Scientist: The target is a gammaproteobacterial NifU N-terminal domain protein: MTGDPYSPMVRQYFVRTSHAGDLPNAVSVALDQQGVHLRLAGTQENGRIQALRFRAWGCPHVIAACECFCDHYEGRPVPELSAFRAGDIMRKLSVPVEKTGRILVLEDAVRSLGRSFCDSSASPSS

The starting binder is an antibody Fv: VH: QVQLVQSGAEVKKPGASVKVSCKASGYTSNKPEIHWVRQAPGQGLEWMGYINMVIGRTKYNEKFRGKATMTSDTSASTAYMELSSLRSDDTAVYYCARKIFLGDGLDYWGQGTTVTVSS VL: DIVMTQSPSTLSASVGDRVTITCKASQDDDNELAWYQQKPGKAPKLLISDTSKLASGVPSRFSGSGSGTEFTLTISSLQPDDFATYFCQQEDFFSWTFGQGTKLEIK

The predicted pose of the binder on its target:
Amino acid sequence: MTGDPYSPMVRQYFVRTSHAGDLPNAVSVALDQQGVHLRLAGTQENGRIQALRFRAWGCPHVIAACECFCDHYEGRPVPELSAFRAGDIMRKLSVPVEKTGRILVLEDAVRSLGRSFCDSSASPSS
Amino acid sequence: QVQLVQSGAEVKKPGASVKVSCKASGYTSNKPEIHWVRQAPGQGLEWMGYINMVIGRTKYNEKFRGKATMTSDTSASTAYMELSSLRSDDTAVYYCARKIFLGDGLDYWGQGTTVTVSS
Amino acid sequence: DIVMTQSPSTLSASVGDRVTITCKASQDDDNELAWYQQKPGKAPKLLISDTSKLASGVPSRFSGSGSGTEFTLTISSLQPDDFATYFCQQEDFFSWTFGQGTKLEIK
């Protein structure tokens, strides 16, 4: 723990990424910034997020943050994506402040996903 | 007004099962994560697990694996917790509570459902 | 699993007193702590989340502090309504652990 650059929660989210992968017939966004390559995909039904998945190439903090986001945002109303803040994730996962730019890539992707849901919300897949 | 309303008290014999309901209304219905917490007579609080009421995802405290089954009915905004193979030490008050995000605590609680298991 | 140990188990105090309740975690996992108040026959009520953040409607005489393995709840000037049992709670690797409780009684 002490002297380890990753908190226990980051290490656990990093090794158990149940939301890593692809999602067929989903709205998706991709960003490549700050040494992070991130694809975020989601589906919604009746204005609520039904599934979230990600693929990320970056440090364990980024991967843990993506997993934490997906784990806690599935089931939430789509408009809550616009209120997602990197700082909340960073505080909960004890991400060092010098890594803020990397977590802001996730915040940007989440905001972009929320906008993309609104642009295509009239076309349910089933 | 945020509310979590639980089903009424139950008295059961050993070996039976019981299903407790927790209906969410108001702002609480927009936050899908419902936790279950038990409190045996004269004892402290014990976390049992949670359910995401929208997608049905659950996580259980290992102690309650196989004892408790959490389900939900999204159209009724209701979470359920079923206890199987009841024993006298399952006698407790069972609470449902809302959680918003990691580390935020449980900010709204149901009134509790007393389950009494007696021979 | 993290064990949360509260001290004291029972505390006797008078209206107007400053009261401190301690919660000690068995290991440091950098997670935040919550505090709850429970009166007999009632559901617990959230007082503090994120170690020091007052929940909505909670009087400012309540405060929380701490880090690592040791956390405190302080009531700066005890009121009659404050006699209750208090629980701390910490998330531990996607699970939740409550302290055993501290009963605050009138002296």

Where do they meet?

Colleague: The heavy chain (HC) covers target D71 to P77 and the strand bearing R48. The light chain (LC) reaches the helices carrying target Q12 and K92. Numbering is sequential along each chain. Every structure and outcome here is predicted rather than measured.

Scientist: What does LC D50W do?

Colleague: In CDR-L2, D50 forms a salt bridge with target K92. Predicted affinity rises sharply, making this variant the running best. Tryptophan lies against target R91 and K92, with a backbone hydrogen bond to R91. Their long aliphatic stems probably suit a broad ring.

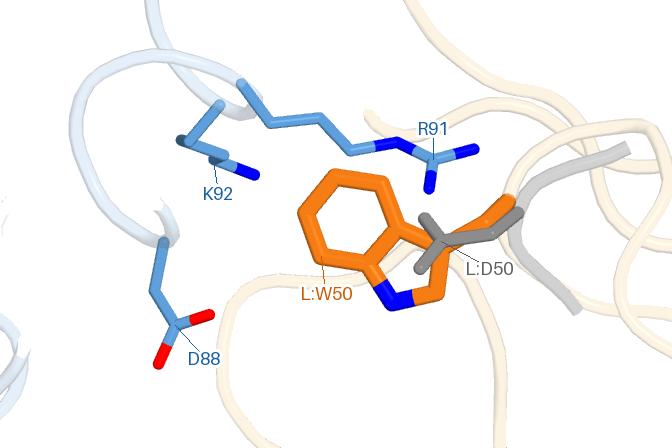
LC D50W beside target D88, R91 and K92, with the old side chain gray, the new orange and target residues blue. Here and below, any dashes link polar atoms that lie close in one sampled model; the text goes by what most predictions agree on, which may be fewer bonds.

Scientist: And LC W50S?

Colleague: That removes the ring covering target R91 and K92. Predicted binding is greatly reduced, and no reliable pose emerges. Serine is presumably too small to cover them.

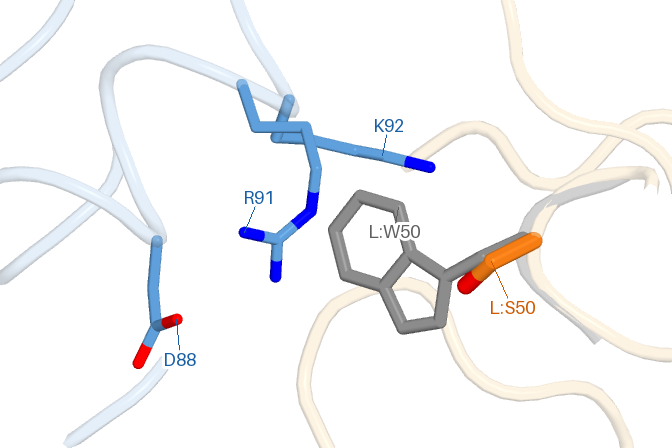
LC W50S near target D88, R91 and K92.

Scientist: What about HC R57K?

Colleague: R57, in CDR-H2, forms salt bridges with target D71 and E74 and hydrogen-bonds to the D71 backbone. Predicted affinity falls steeply, leaving the docking uncertain. Lysine keeps the charge, so arginine's forked hydrogen-bonding tip seems to matter.

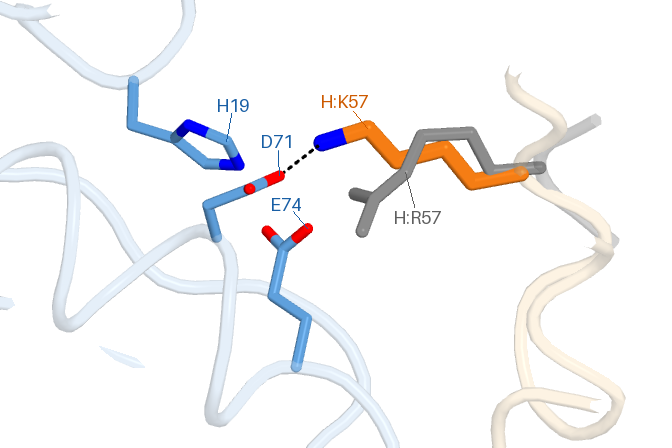
HC R57K near target H19, D71 and E74.

Scientist: How does HC P32V + LC D28E fare?

Colleague: P32 in CDR-H1 rests on target G75 and R76, while D28 in CDR-L1 grazes target P8. The variant is far inferior by the score and cannot be placed confidently. Proline may shape its loop, but neither replacement is isolated.

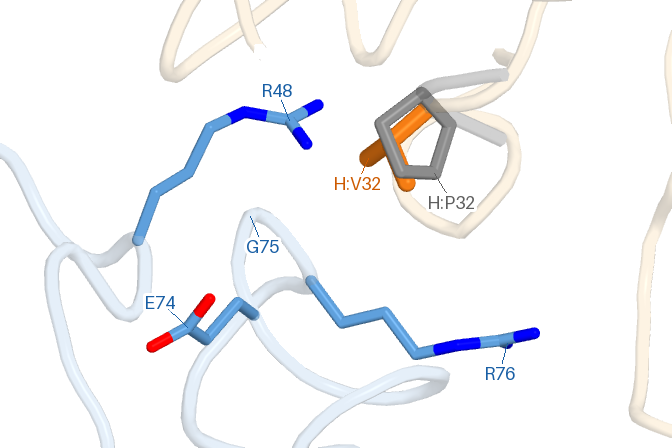
HC P32V beside target R48, E74, G75 and R76.

Scientist: And HC N52S + LC F94H?

Colleague: N52 in CDR-H2 hydrogen-bonds to the target E74 backbone, and F94 in CDR-L3 leans on target R16. Predicted affinity decreases greatly. Without a trustworthy pose, either contact could be the costly loss.

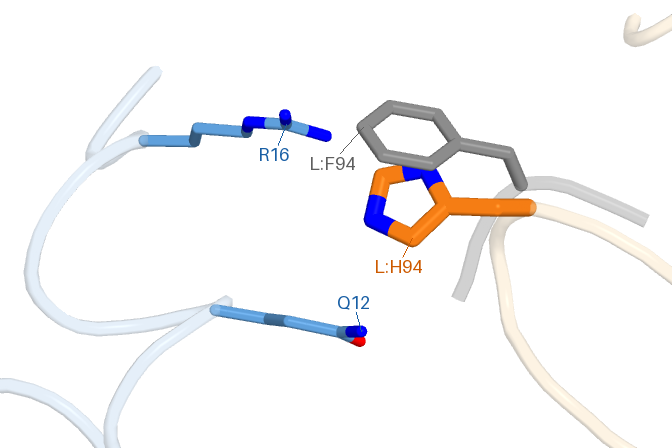
LC F94H near target Q12 and R16, overlaid on the earlier pose.

Scientist: What happens with HC N52L + HC R57E?

Colleague: Both old residues hold target E74, and R57 also holds D71. Predicted binding is severely reduced, with no dependable pose. Leucine cannot supply asparagine's hydrogen bond, and the acidic patch probably repels glutamate.

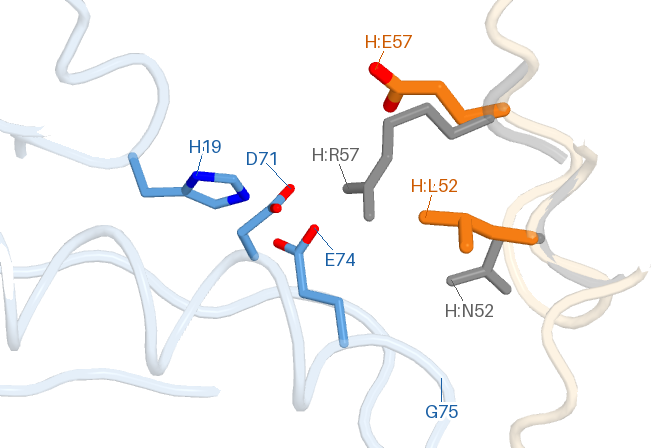
HC N52L + HC R57E near target D71 and E74, overlaid on the earlier pose.

Scientist: How about HC K31S + LC F93V?

Colleague: K31 in CDR-H1 brushes target R76, and F93 in CDR-L3 lies on target Q12, Y13 and R16. Predicted affinity increases, so both replacements join the running best. Serine still brushes R76, while valine nestles against target M9, Q12 and Y13, with a backbone hydrogen bond to Q12. A closer fit or less repulsion near R76 could be responsible.

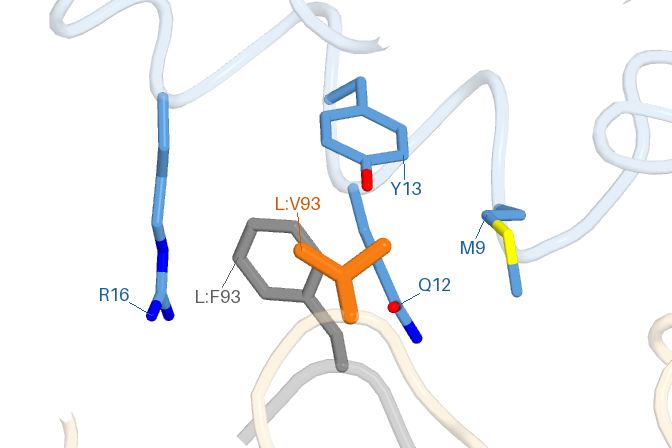
LC F93V among target M9, Q12, Y13 and R16.

Scientist: And HC Y50G + HC R57H?

Colleague: Y50 in CDR-H2 skims target D71, while R57 pairs with D71 and E74. Predicted affinity falls. Neither new residue keeps a steady target contact, and the lost salt bridges are a likely cause.

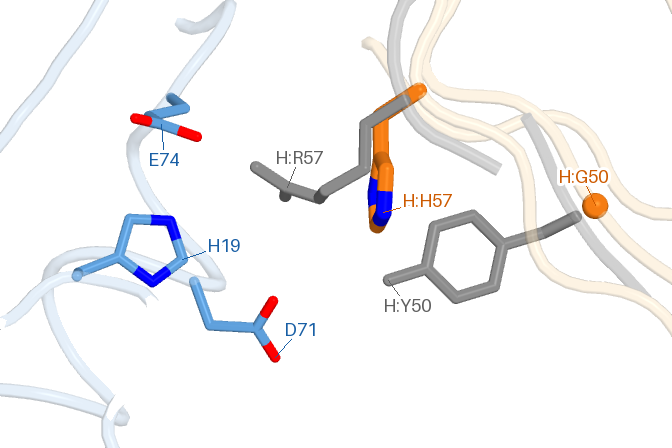
HC Y50G + HC R57H near target H19, D71 and E74.

Scientist: What does HC Y50F do alone?

Colleague: It takes the hydroxyl off that tyrosine beside target D71. Predicted binding is essentially unchanged, and the running best keeps tyrosine. Phenylalanine makes no lasting contact, suggesting the hydroxyl contributes little.

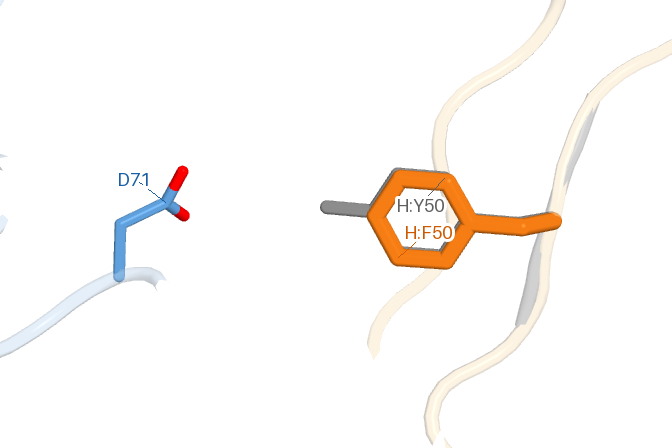
HC Y50F near target D71.

Scientist: What about HC R57K + LC W50D?

Colleague: The arginine engages target D71 and E74, and the tryptophan covers target R91 and K92. This variant is inferior by the score. Lysine merely grazes target H19 and aspartate finds no steady partner, so both sites probably suffer.

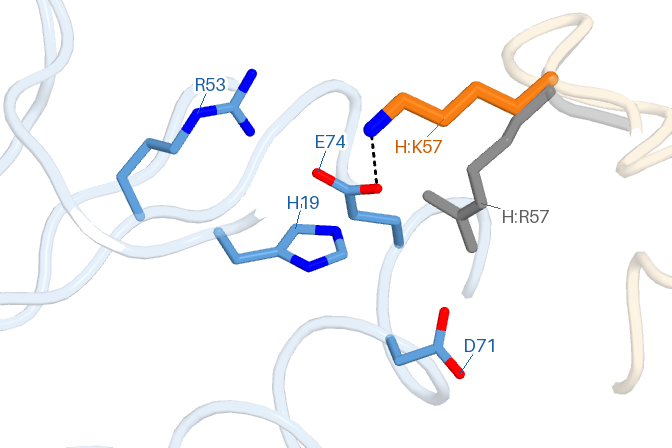
HC R57K near target H19, R53, D71 and E74.

Scientist: And HC F101D + LC E32D?

Colleague: F101 in CDR-H3 rests on target D88, and E32 in CDR-L1 both touches and forms a salt bridge with target K92. Predicted binding is about unchanged, and neither replacement is kept. HC D101 brushes target R76, while LC D32 preserves the bridge. The ring appears dispensable, at least in this pairing.

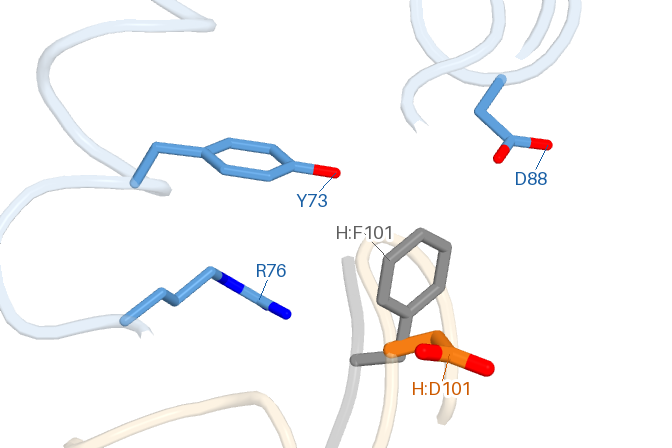
HC F101D beside target Y73, R76 and D88.

Scientist: How does HC R57H + LC D92H fare?

Colleague: R57 bridges target D71 and E74, while D92 in CDR-L3 lightly touches target M9 and Q12. Predicted affinity decreases. HC H57 has no stable contact, and LC H92 only skims Q12. Histidine, shorter and mostly neutral, probably cannot stand in for arginine.

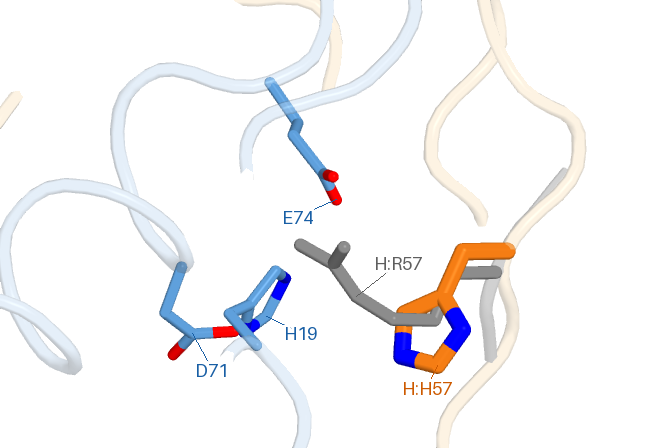
HC R57H near target H19, D71 and E74.

Scientist: What happens with HC N30H + HC P32L?

Colleague: In CDR-H1, N30 lies against target E80 and hydrogen-bonds to it, and P32 sits on target G75 and R76. Predicted binding is reduced. Histidine retains the hydrogen bond and leucine the packing, so the contacts offer little explanation.

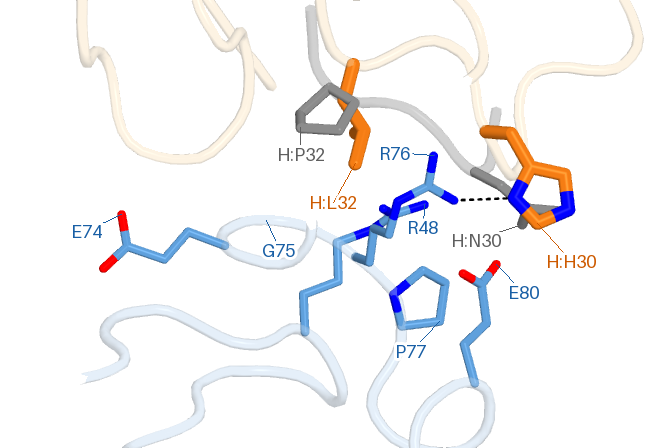
HC N30H + HC P32L beside target G75, R76 and E80.

Scientist: And HC R57S?

Colleague: This replaces only the arginine holding target D71 and E74. Predicted affinity falls sharply. The binder shifts, with serine hydrogen-bonding to target E80 and HC V54 leaving target R48. Arginine apparently helps fix the orientation.

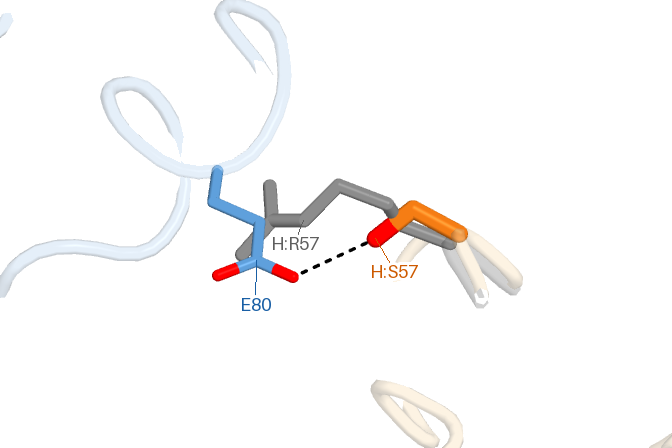
HC R57S near target E80, with the old binder overlaid on the new pose.

Scientist: What about HC D104N + LC D29I?

Colleague: D104 in CDR-H3 has no steady target contact, and D29 in CDR-L1 grazes target P8. Predicted binding is improved, and this becomes the running best. Neither new residue adds a contact, though HC F101 moves from target D88 onto H72, Y73 and R76. Shedding negative charge may help, but the cause is unclear.

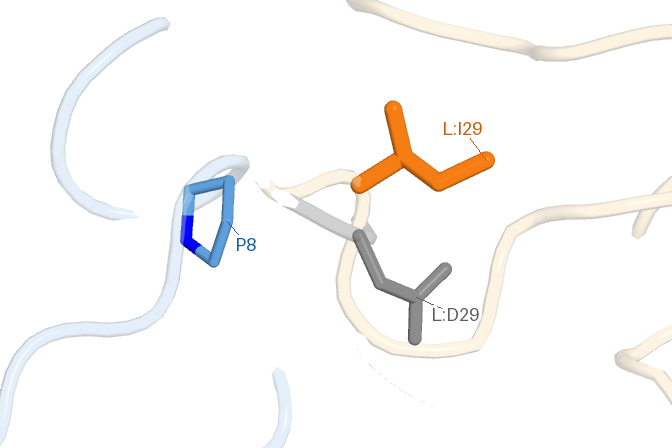
LC D29I near target P8, with the old binder overlaid on the new pose.

Scientist: And HC K99E + HC L102T?

Colleague: In CDR-H3, K99 sits near the like charge of target K92, and L102 presses against target H72, Y73 and I89. The variant is far inferior by the score. Glutamate gains a salt bridge with K92, but threonine only brushes target D88 and R91. Lost hydrophobic packing plausibly outweighs the new charge pair.

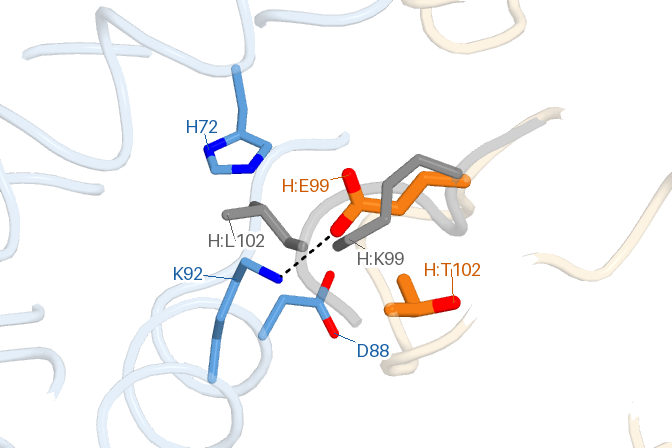
HC K99E + HC L102T near target H72, D88 and K92, with the old binder overlaid on the new pose.

Scientist: Which design is best overall?

Colleague: It carries HC K31S + HC D104N + LC D29I + LC D50W + LC F93V. It is far superior to the start by the score, and its interface is confidently modelled. Its sequence is: VH: QVQLVQSGAEVKKPGASVKVSCKASGYTSNSPEIHWVRQAPGQGLEWMGYINMVIGRTKYNEKFRGKATMTSDTSASTAYMELSSLRSDDTAVYYCARKIFLGNGLDYWGQGTTVTVSS VL: DIVMTQSPSTLSASVGDRVTITCKASQDIDNELAWYQQKPGKAPKLLISWTSKLASGVPSRFSGSGSGTEFTLTISSLQPDDFATYFCQQEDVFSWTFGQGTKLEIK

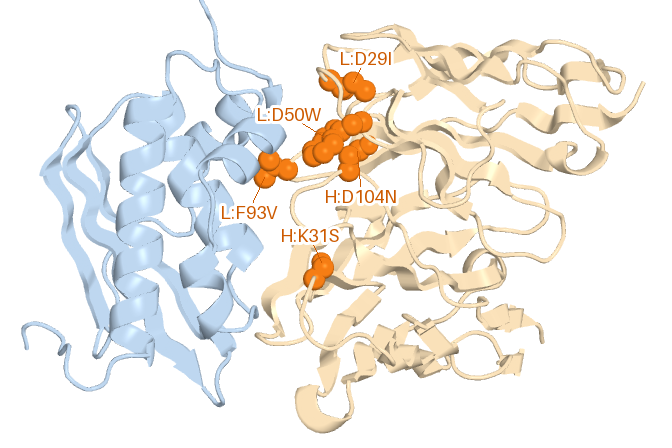
The final complex, with the target pale blue, the binder pale orange and side chains differing from the start as orange spheres.

Scientist: So what does this target want from a binder?

Colleague: The predictions most clearly favor arginine at HC 57, facing target D71 and E74, and tryptophan at LC 50, across target R91 and K92. Paired replacements give weaker support to hydrophobic leucine at HC 102, proline at HC 32, hydrogen-bonding asparagine at HC 52, and valine and phenylalanine at LC 93 and 94 along the target Q12 helix. They also lean toward neutral residues at HC 31, HC 104 and LC 29. They argue against giving up the LC 50 ring, exchanging the HC 57 arginine even for lysine, or trading the HC 102 packing for a nearby salt bridge.